The target is a DNA-binding protein from Nocardioides.

Target sequence: MSESGWITQREAARLLGVHPSLIPKMLRRGDLTSRGLQPSLSRADVLELAAARTAAGAEREDRRTAPPRSTQPPDGQHEWLRAPAAAAVLGCTTIALQGRCARGQVPYTVHDGRRWFRLDLLELQVRARVAEERRRVGSSALSPSST

Starting minibinder: SAADLEFATPDELEQQVRIVVEQARREGPRFTREDAAEEIRLGLRDHAEDDLTPEEERALERVVRSLVRRVMRRLR

Backbone model:
Amino acid sequence: MSESGWITQREAARLLGVHPSLIPKMLRRGDLTSRGLQPSLSRADVLELAAARTAAGAEREDRRTAPPRSTQPPDGQHEWLRAPAAAAVLGCTTIALQGRCARGQVPYTVHDGRRWFRLDLLELQVRARVAEERRRVGSSALSPSST
Amino acid sequence: SAADLEFATPDELEQQVRIVVEQARREGPRFTREDAAEEIRLGLRDHAEDDLTPEEERALERVVRSLVRRVMRRLR
Repeated sequence: MSESGWITQREAARLLGVHPSLIPKMLRRGDLTSRGLQPSLSRADVLELAAARTAAGAEREDRRTAPPRSTQPPDGQHEWLRAPAAAAVLGCTTIALQGRCARGQVPYTVHDGRRWFRLDLLELQVRARVAEERRRVGSSALSPSST
Repeated sequence: SAADLEFATPDELEQQVRIVVEQARREGPRFTREDAAEEIRLGLRDHAEDDLTPEEERALERVVRSLVRRVMRRLR
């Protein structure tokens, strides 16, 4: 038997896309079974569970195609992102994005109780930051009197 | 309970409190308890991949109340 067939709870959480604290709950429920040695979880079992969870999520999405649509973006005129994707565009964590929003530094719209971010505005911020960094580098290297 | 919400770890909840305290201090007396509650609510929902079930929404509100109390304690 290959030792690569067994993984830790931390790796299982990574493969399932869940917080590690959920792994003990999954074990109590019987979703996963542990052996008595570390690493304690079967990679194959974890991947099968991940696939089953993905399939169940897809089935729920299919059944939610009827009105009302509770997770719709503010409009269809722009590409709108939820916070994790917006943070990725800006090159920061979701927590860092939340701090920047709290300081009024990132534009967003609250729609149905959630923050939504226009992709075009985020890209404009990225371009402005890159341009600012180029000016600072150029200024410190060539001319300190630059404004 | 708040511990059962998959989208927020204890460390992330503490970071939420710090963000809101900093915001309240910057905005001054016009930043109300309700503003803190709304900011925390938005922040917790930022981590959720899907819509919350009604049970999860109730759990969220319990967490919000707890975190608002932490914020208000730090502002005293």

All structures and outcomes here are computed predictions, plausible but untested by experiment.

## Variant 1

The edits are L to P at position 42, G to D at 43 and D to Q at 51. Predicted binding is far weaker, so the starting sequence remains the working design. In it, binder L42 rests against target V110, R114 and R115, and loop residue D51 forms a salt bridge with target R114 and a hydrogen bond with S70. The variant has no reliable placement, so its new contacts are unknown. Proline probably distorts helix 3, and neutral glutamine cannot keep the salt bridge.

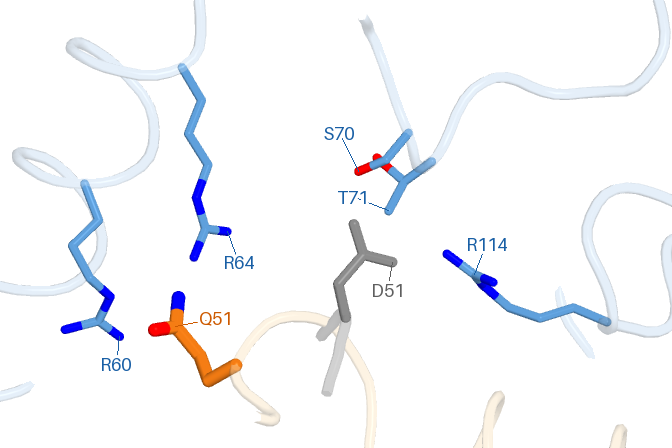
D to Q at binder position 51, with the old side chain gray, the new one orange and target residues, including S70 and R114, blue. Throughout, dashed lines are the polar contacts of just the one model drawn; a bond that most other predictions lack is treated as absent in the text.

## Variant 2

With E to G at position 6, T to S at 9 and G to S at 43, the modelled interface deteriorates sharply. Binder E6 and T9 make no lasting target contact, and G43 only grazes target Q98 and R115. These contacts do not explain the loss, although glycine may loosen helix 1.

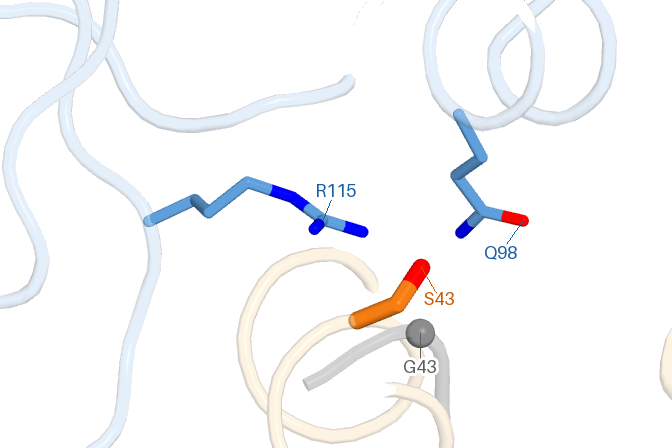
G to S at binder position 43, beside target Q98 and R115.

## Variant 3

Changing Q to E at position 16, Q to S at 23 and R to I at 45 makes predicted binding much weaker. Binder Q16, on helix 2, hydrogen-bonds to target Q98, while binder Q23 brushes target A102 and binder R45 lies against target R114. Glutamate lacks glutamine's hydrogen-bond donor, which may spoil the pairing with Q98.

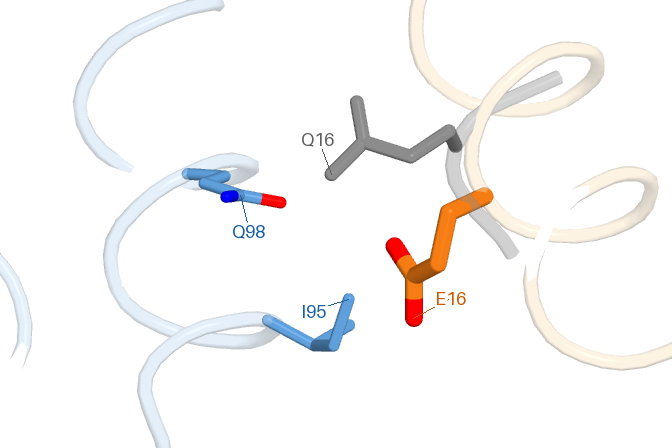
Q to E at binder position 16, near target I95 and Q98.

## Variant 4

The edits are G to L at position 43, E to D at 49 and P to Q at 54. The modelled interface improves, and this becomes the working design. The binder shifts, and where glycine hardly reached target Q98, L43 packs against it and makes a backbone hydrogen bond. Binder position 49 trades a faint contact with target R82 for equally faint ones with T71 and P84, and binder Q54 just reaches target T65. Leucine filling empty space is the likeliest explanation, though no edit is tested alone.

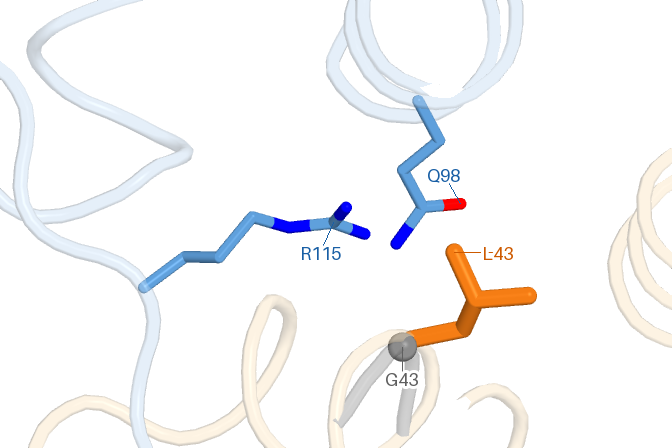
G to L at binder position 43, beside target Q98 and R115.

## Variant 5

This variant combines E to P at position 34, L to A at 43 and A to E at 48. Predicted binding is far weaker. Alanine is probably too short to replace leucine against target Q98. Proline may disturb helix 3, and glutamate adds bulk where binder A48 makes a backbone hydrogen bond to target R82.

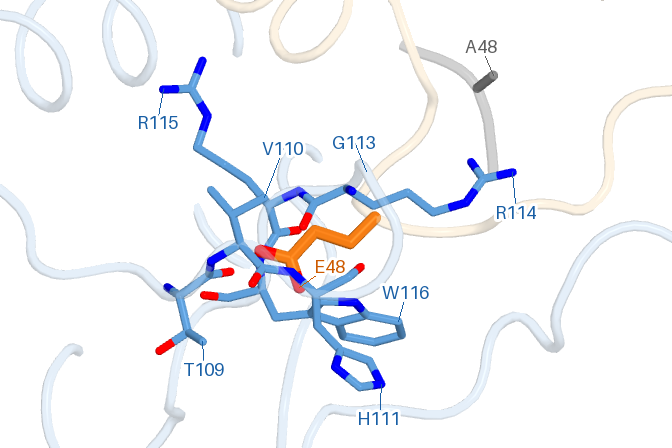
A to E at binder position 48, with target V110, R114 and R115.

## Variant 6

After I to R at position 19, D to S at 46 and H to K at 47, the modelled interface deteriorates badly. Binder I19 covers target I95, Q98 and G99, and binder H47 leans on target T94; these uncharged surfaces may suit positive charges poorly. Binder D46 touches target A83, hydrogen-bonds to Q98 and forms a salt bridge with R115, a combination serine cannot supply.

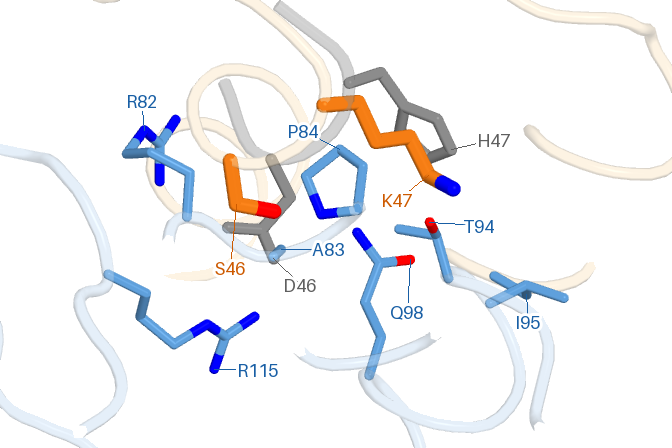
D to S at binder position 46 and H to K at 47, with target T94, Q98 and R115.

## Variant 7

Here the edits are E to F at position 34, D to N at 46 and E to Q at 61. Predicted binding is much weaker. Of the three original residues, only D46 steadily contacts the target. Asparagine keeps its shape without its charge, which suggests that the salt bridge to target R115 matters.

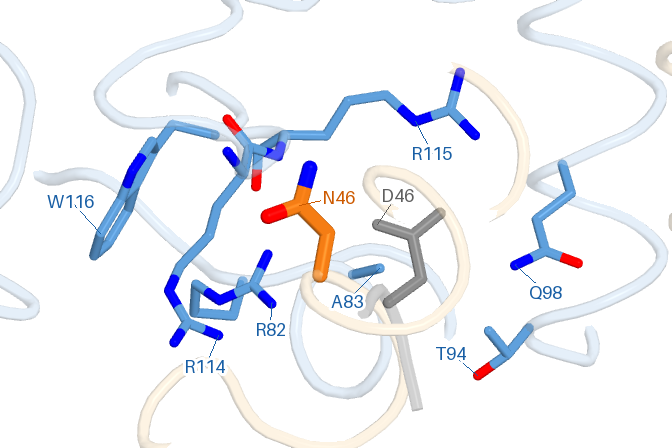
D to N at binder position 46, near target A83, Q98 and R115.

## Variant 8

Swapping E to Q at position 34, D to F at 46 and M to R at 72 leaves predicted binding far weaker. A phenyl ring cannot reproduce aspartate's polar bonds to target Q98 and R115, and may crowd them. Binder E34 and M72 lie outside the interface, so any effect there is probably indirect.

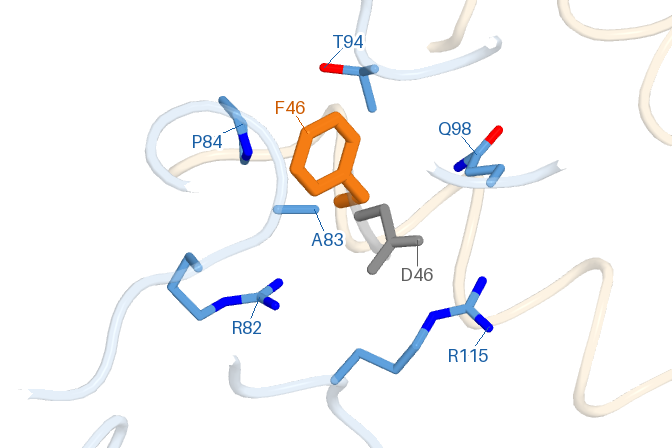
D to F at binder position 46, among target A83, Q98 and R115.

## Variant 9

The variant carries Q to M at position 15, E to Q at 22 and D to Q at 46. Its modelled interface deteriorates severely. In the working design, binder Q15 sits against target I95, and binder E22 skims target R103. The edits neutralize two acids near target arginines, and losing the bridge to R115 is plausibly the greater cost.

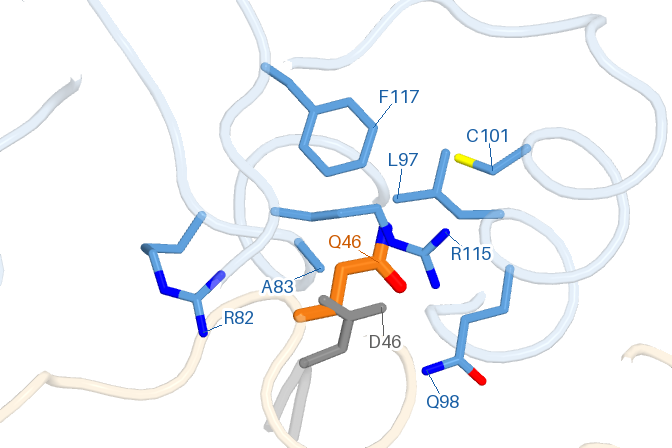
D to Q at binder position 46, with target A83, Q98 and R115.

## Variant 10

With E to F at position 34, L to K at 43 and A to Y at 48, predicted binding is much weaker. Lysine brings a charge to leucine's place against target Q98, where nearby target R115 could repel it. Tyrosine may be too large for the binder loop beside target R82.

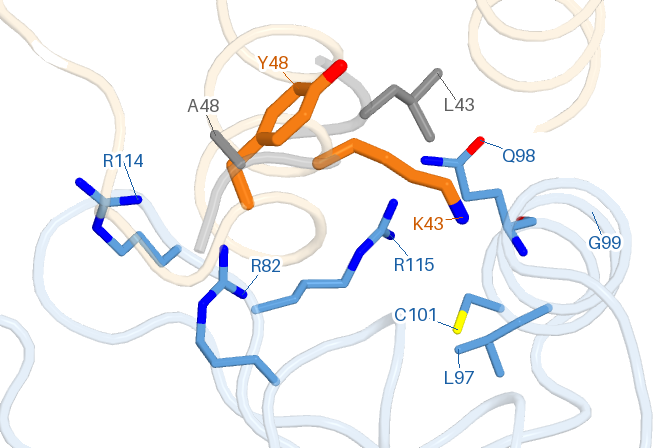
A to Y at binder position 48 and L to K at 43, with target R82, Q98 and R115.

## Variant 11

The edits are L to M at position 42, H to Y at 47 and D to I at 51. The modelled interface deteriorates greatly. All three original residues touch the target: L42 at V110, G113 and R114, H47 at T94, and D51 at P68 and R114. Isoleucine cannot form the salt bridge to R114, and the other two side chains may fit less well.

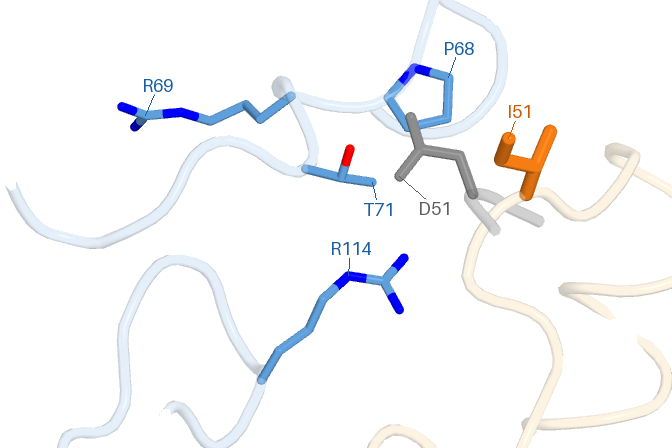
D to I at binder position 51, near target P68 and R114.

## Variant 12

Changing L to F at position 43, A to R at 48 and E to D at 61 gives far weaker predicted binding. Phenylalanine is hydrophobic, but its rigid ring may not fit where leucine meets target Q98. Arginine at binder position 48 could also repel target R82.

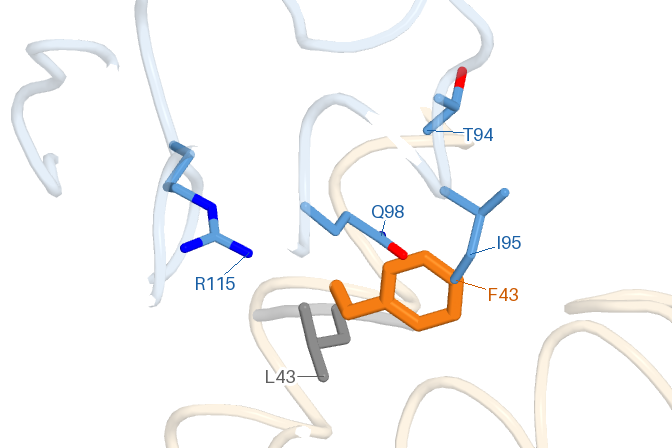
L to F at binder position 43, with target I95, Q98 and R115.

## Variant 13

This variant has I to Q at position 19, D to G at 51 and E to L at 61. The modelled interface deteriorates steeply. Glutamine makes the contact with target I95 more polar, and glycine removes the acid paired with target R114. Either could account for the loss.

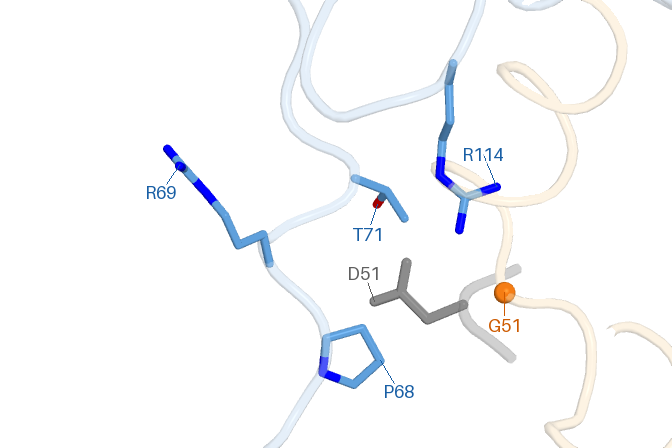
D to G at binder position 51, beside target P68 and R114.

## Variant 14

The edits are E to G at position 22, D to E at 46 and D to E at 51. Predicted binding is much weaker. The acids that pair with target R115 and R114 keep their charge but each grow by one carbon, so reach may matter too. Glycine could also destabilize the binder's helix 2.

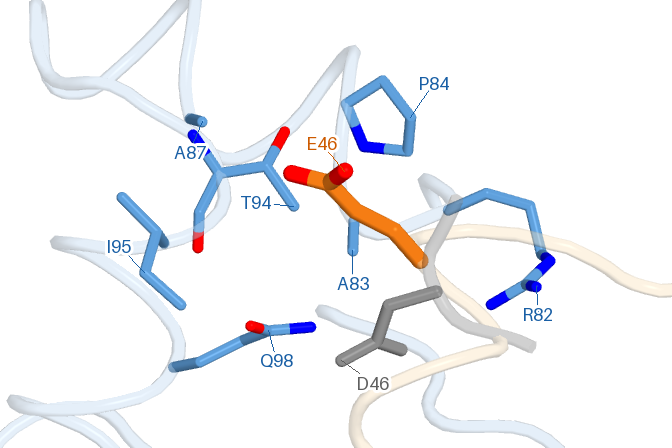
D to E at binder position 46, near target R82, A83 and Q98.

## Variant 15

After D to V at position 46, D to G at 50 and E to L at 57, the modelled interface deteriorates sharply. Binder D50 only brushes target R114, and binder E57 has no lasting contact. Valine is the likeliest cause, since it is a poor helix former and offers no polar group to target Q98 or R115.

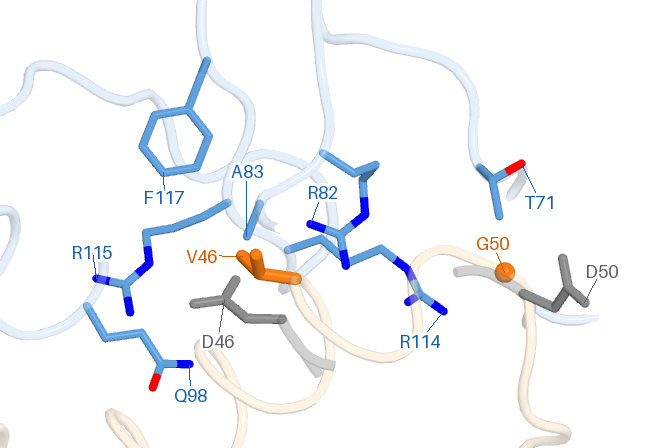
D to V at binder position 46 and D to G at 50, with target Q98, R114 and R115.

## Variant 16

Combining R to Y at position 33, D to E at 46 and D to S at 50 makes predicted binding far weaker. This time binder D51 is intact, and positions 33 and 50 have little or no target contact. That supports the inference that glutamate is too long to engage target Q98 and R115 as aspartate does.

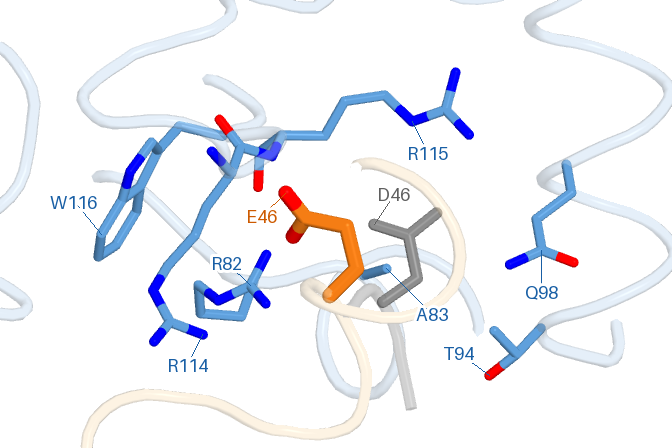
D to E at binder position 46, with target A83, Q98 and R115.

## Variant 17

This variant has E to V at position 27, R to T at 45 and H to M at 47. Predicted binding is stronger, and all three edits join the working design. Binder R45 sat close to target R114; threonine removes that likely repulsion while keeping the backbone hydrogen bond to target R82. Where histidine touched target T94, the flexible, nonpolar M47 reaches I95 too. Position 27 has no steady contact before or after.

The binder also shifts, bringing its E12 and Q16 against target I95, while its A48 loses the backbone bond to target R82. Charge relief and broader packing probably both help, but their shares cannot be separated.

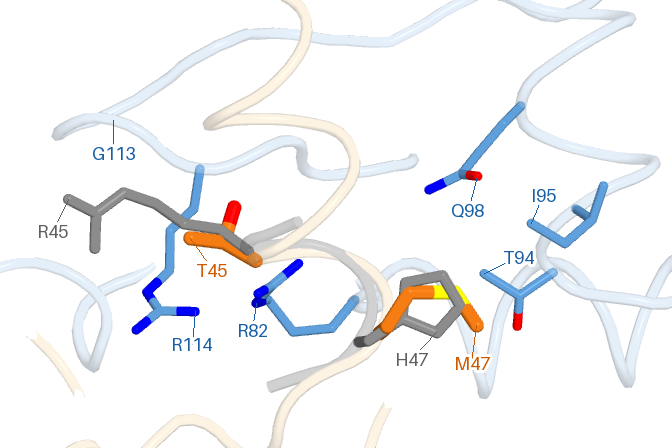
R to T at binder position 45 and H to M at 47, with target R82, T94, I95 and R114.

## Variant 18

With E to A at position 12, M to S at 47 and A to E at 48, the modelled interface deteriorates greatly. Binder E12 and M47 both lie against target I95, and M47 also covers T94, so shortening them probably exposes this patch. Binder A48 only grazes target R82, leaving glutamate's role there unclear.

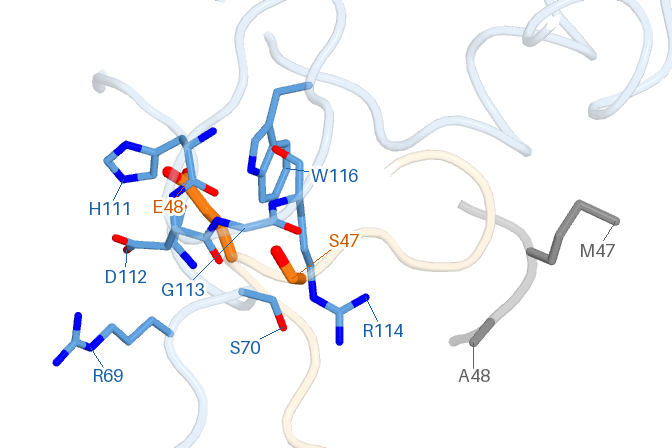
M to S at binder position 47 and A to E at 48, with target H111, G113 and R114.

## The resulting design

The best design overall is variant 17: SAADLEFATPDELEQQVRIVVEQARRVGPRFTREDAAEEIRLLLTDMADDDLTQEEERALERVVRSLVRRVMRRLR

It carries L43, D49 and Q54 from variant 4, plus V27, T45 and M47. Its predicted binding is far stronger than the starting design's, and its interface is modelled with confidence.

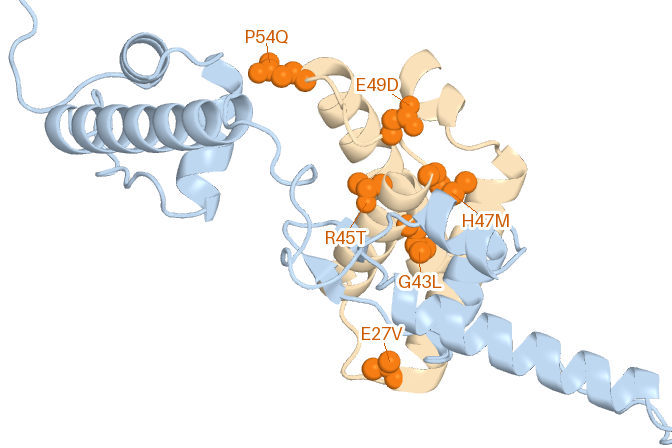
The final complex, with the target pale blue, the binder pale orange and side chains that differ from the start as orange spheres.

## What this target wants

The predictions favor a binder whose helices 2 and 3 cover target T94, I95, Q98 and G99. Medium-sized nonpolar side chains suit binder positions 19, 43 and 47, here isoleucine, leucine and methionine. Binder E12, Q15 and Q16 add packing around target I95, with Q16 also hydrogen-bonding to Q98. Binder L42 covers target V110, G113 and R114, and binder R26 hydrogen-bonds to the backbone of target A102.

Facing the target's arginines, the predictions favor acidic or neutral residues. Binder E39 and D46 pair with target R115, and neutral T45 avoids a like charge near target R114. Aspartate at 46 has the most support, since every variant replacing it, even with glutamate, has far weaker predicted binding. D51 also seems worth keeping, although its salt bridge is not among the final contacts.

The predictions disfavor tiny, charged or aromatic side chains at binder positions 43 and 47, polar ones at 19, large ones at 48, and new prolines or glycines within helices. Because every variant changes three residues together, each of these preferences remains an inference.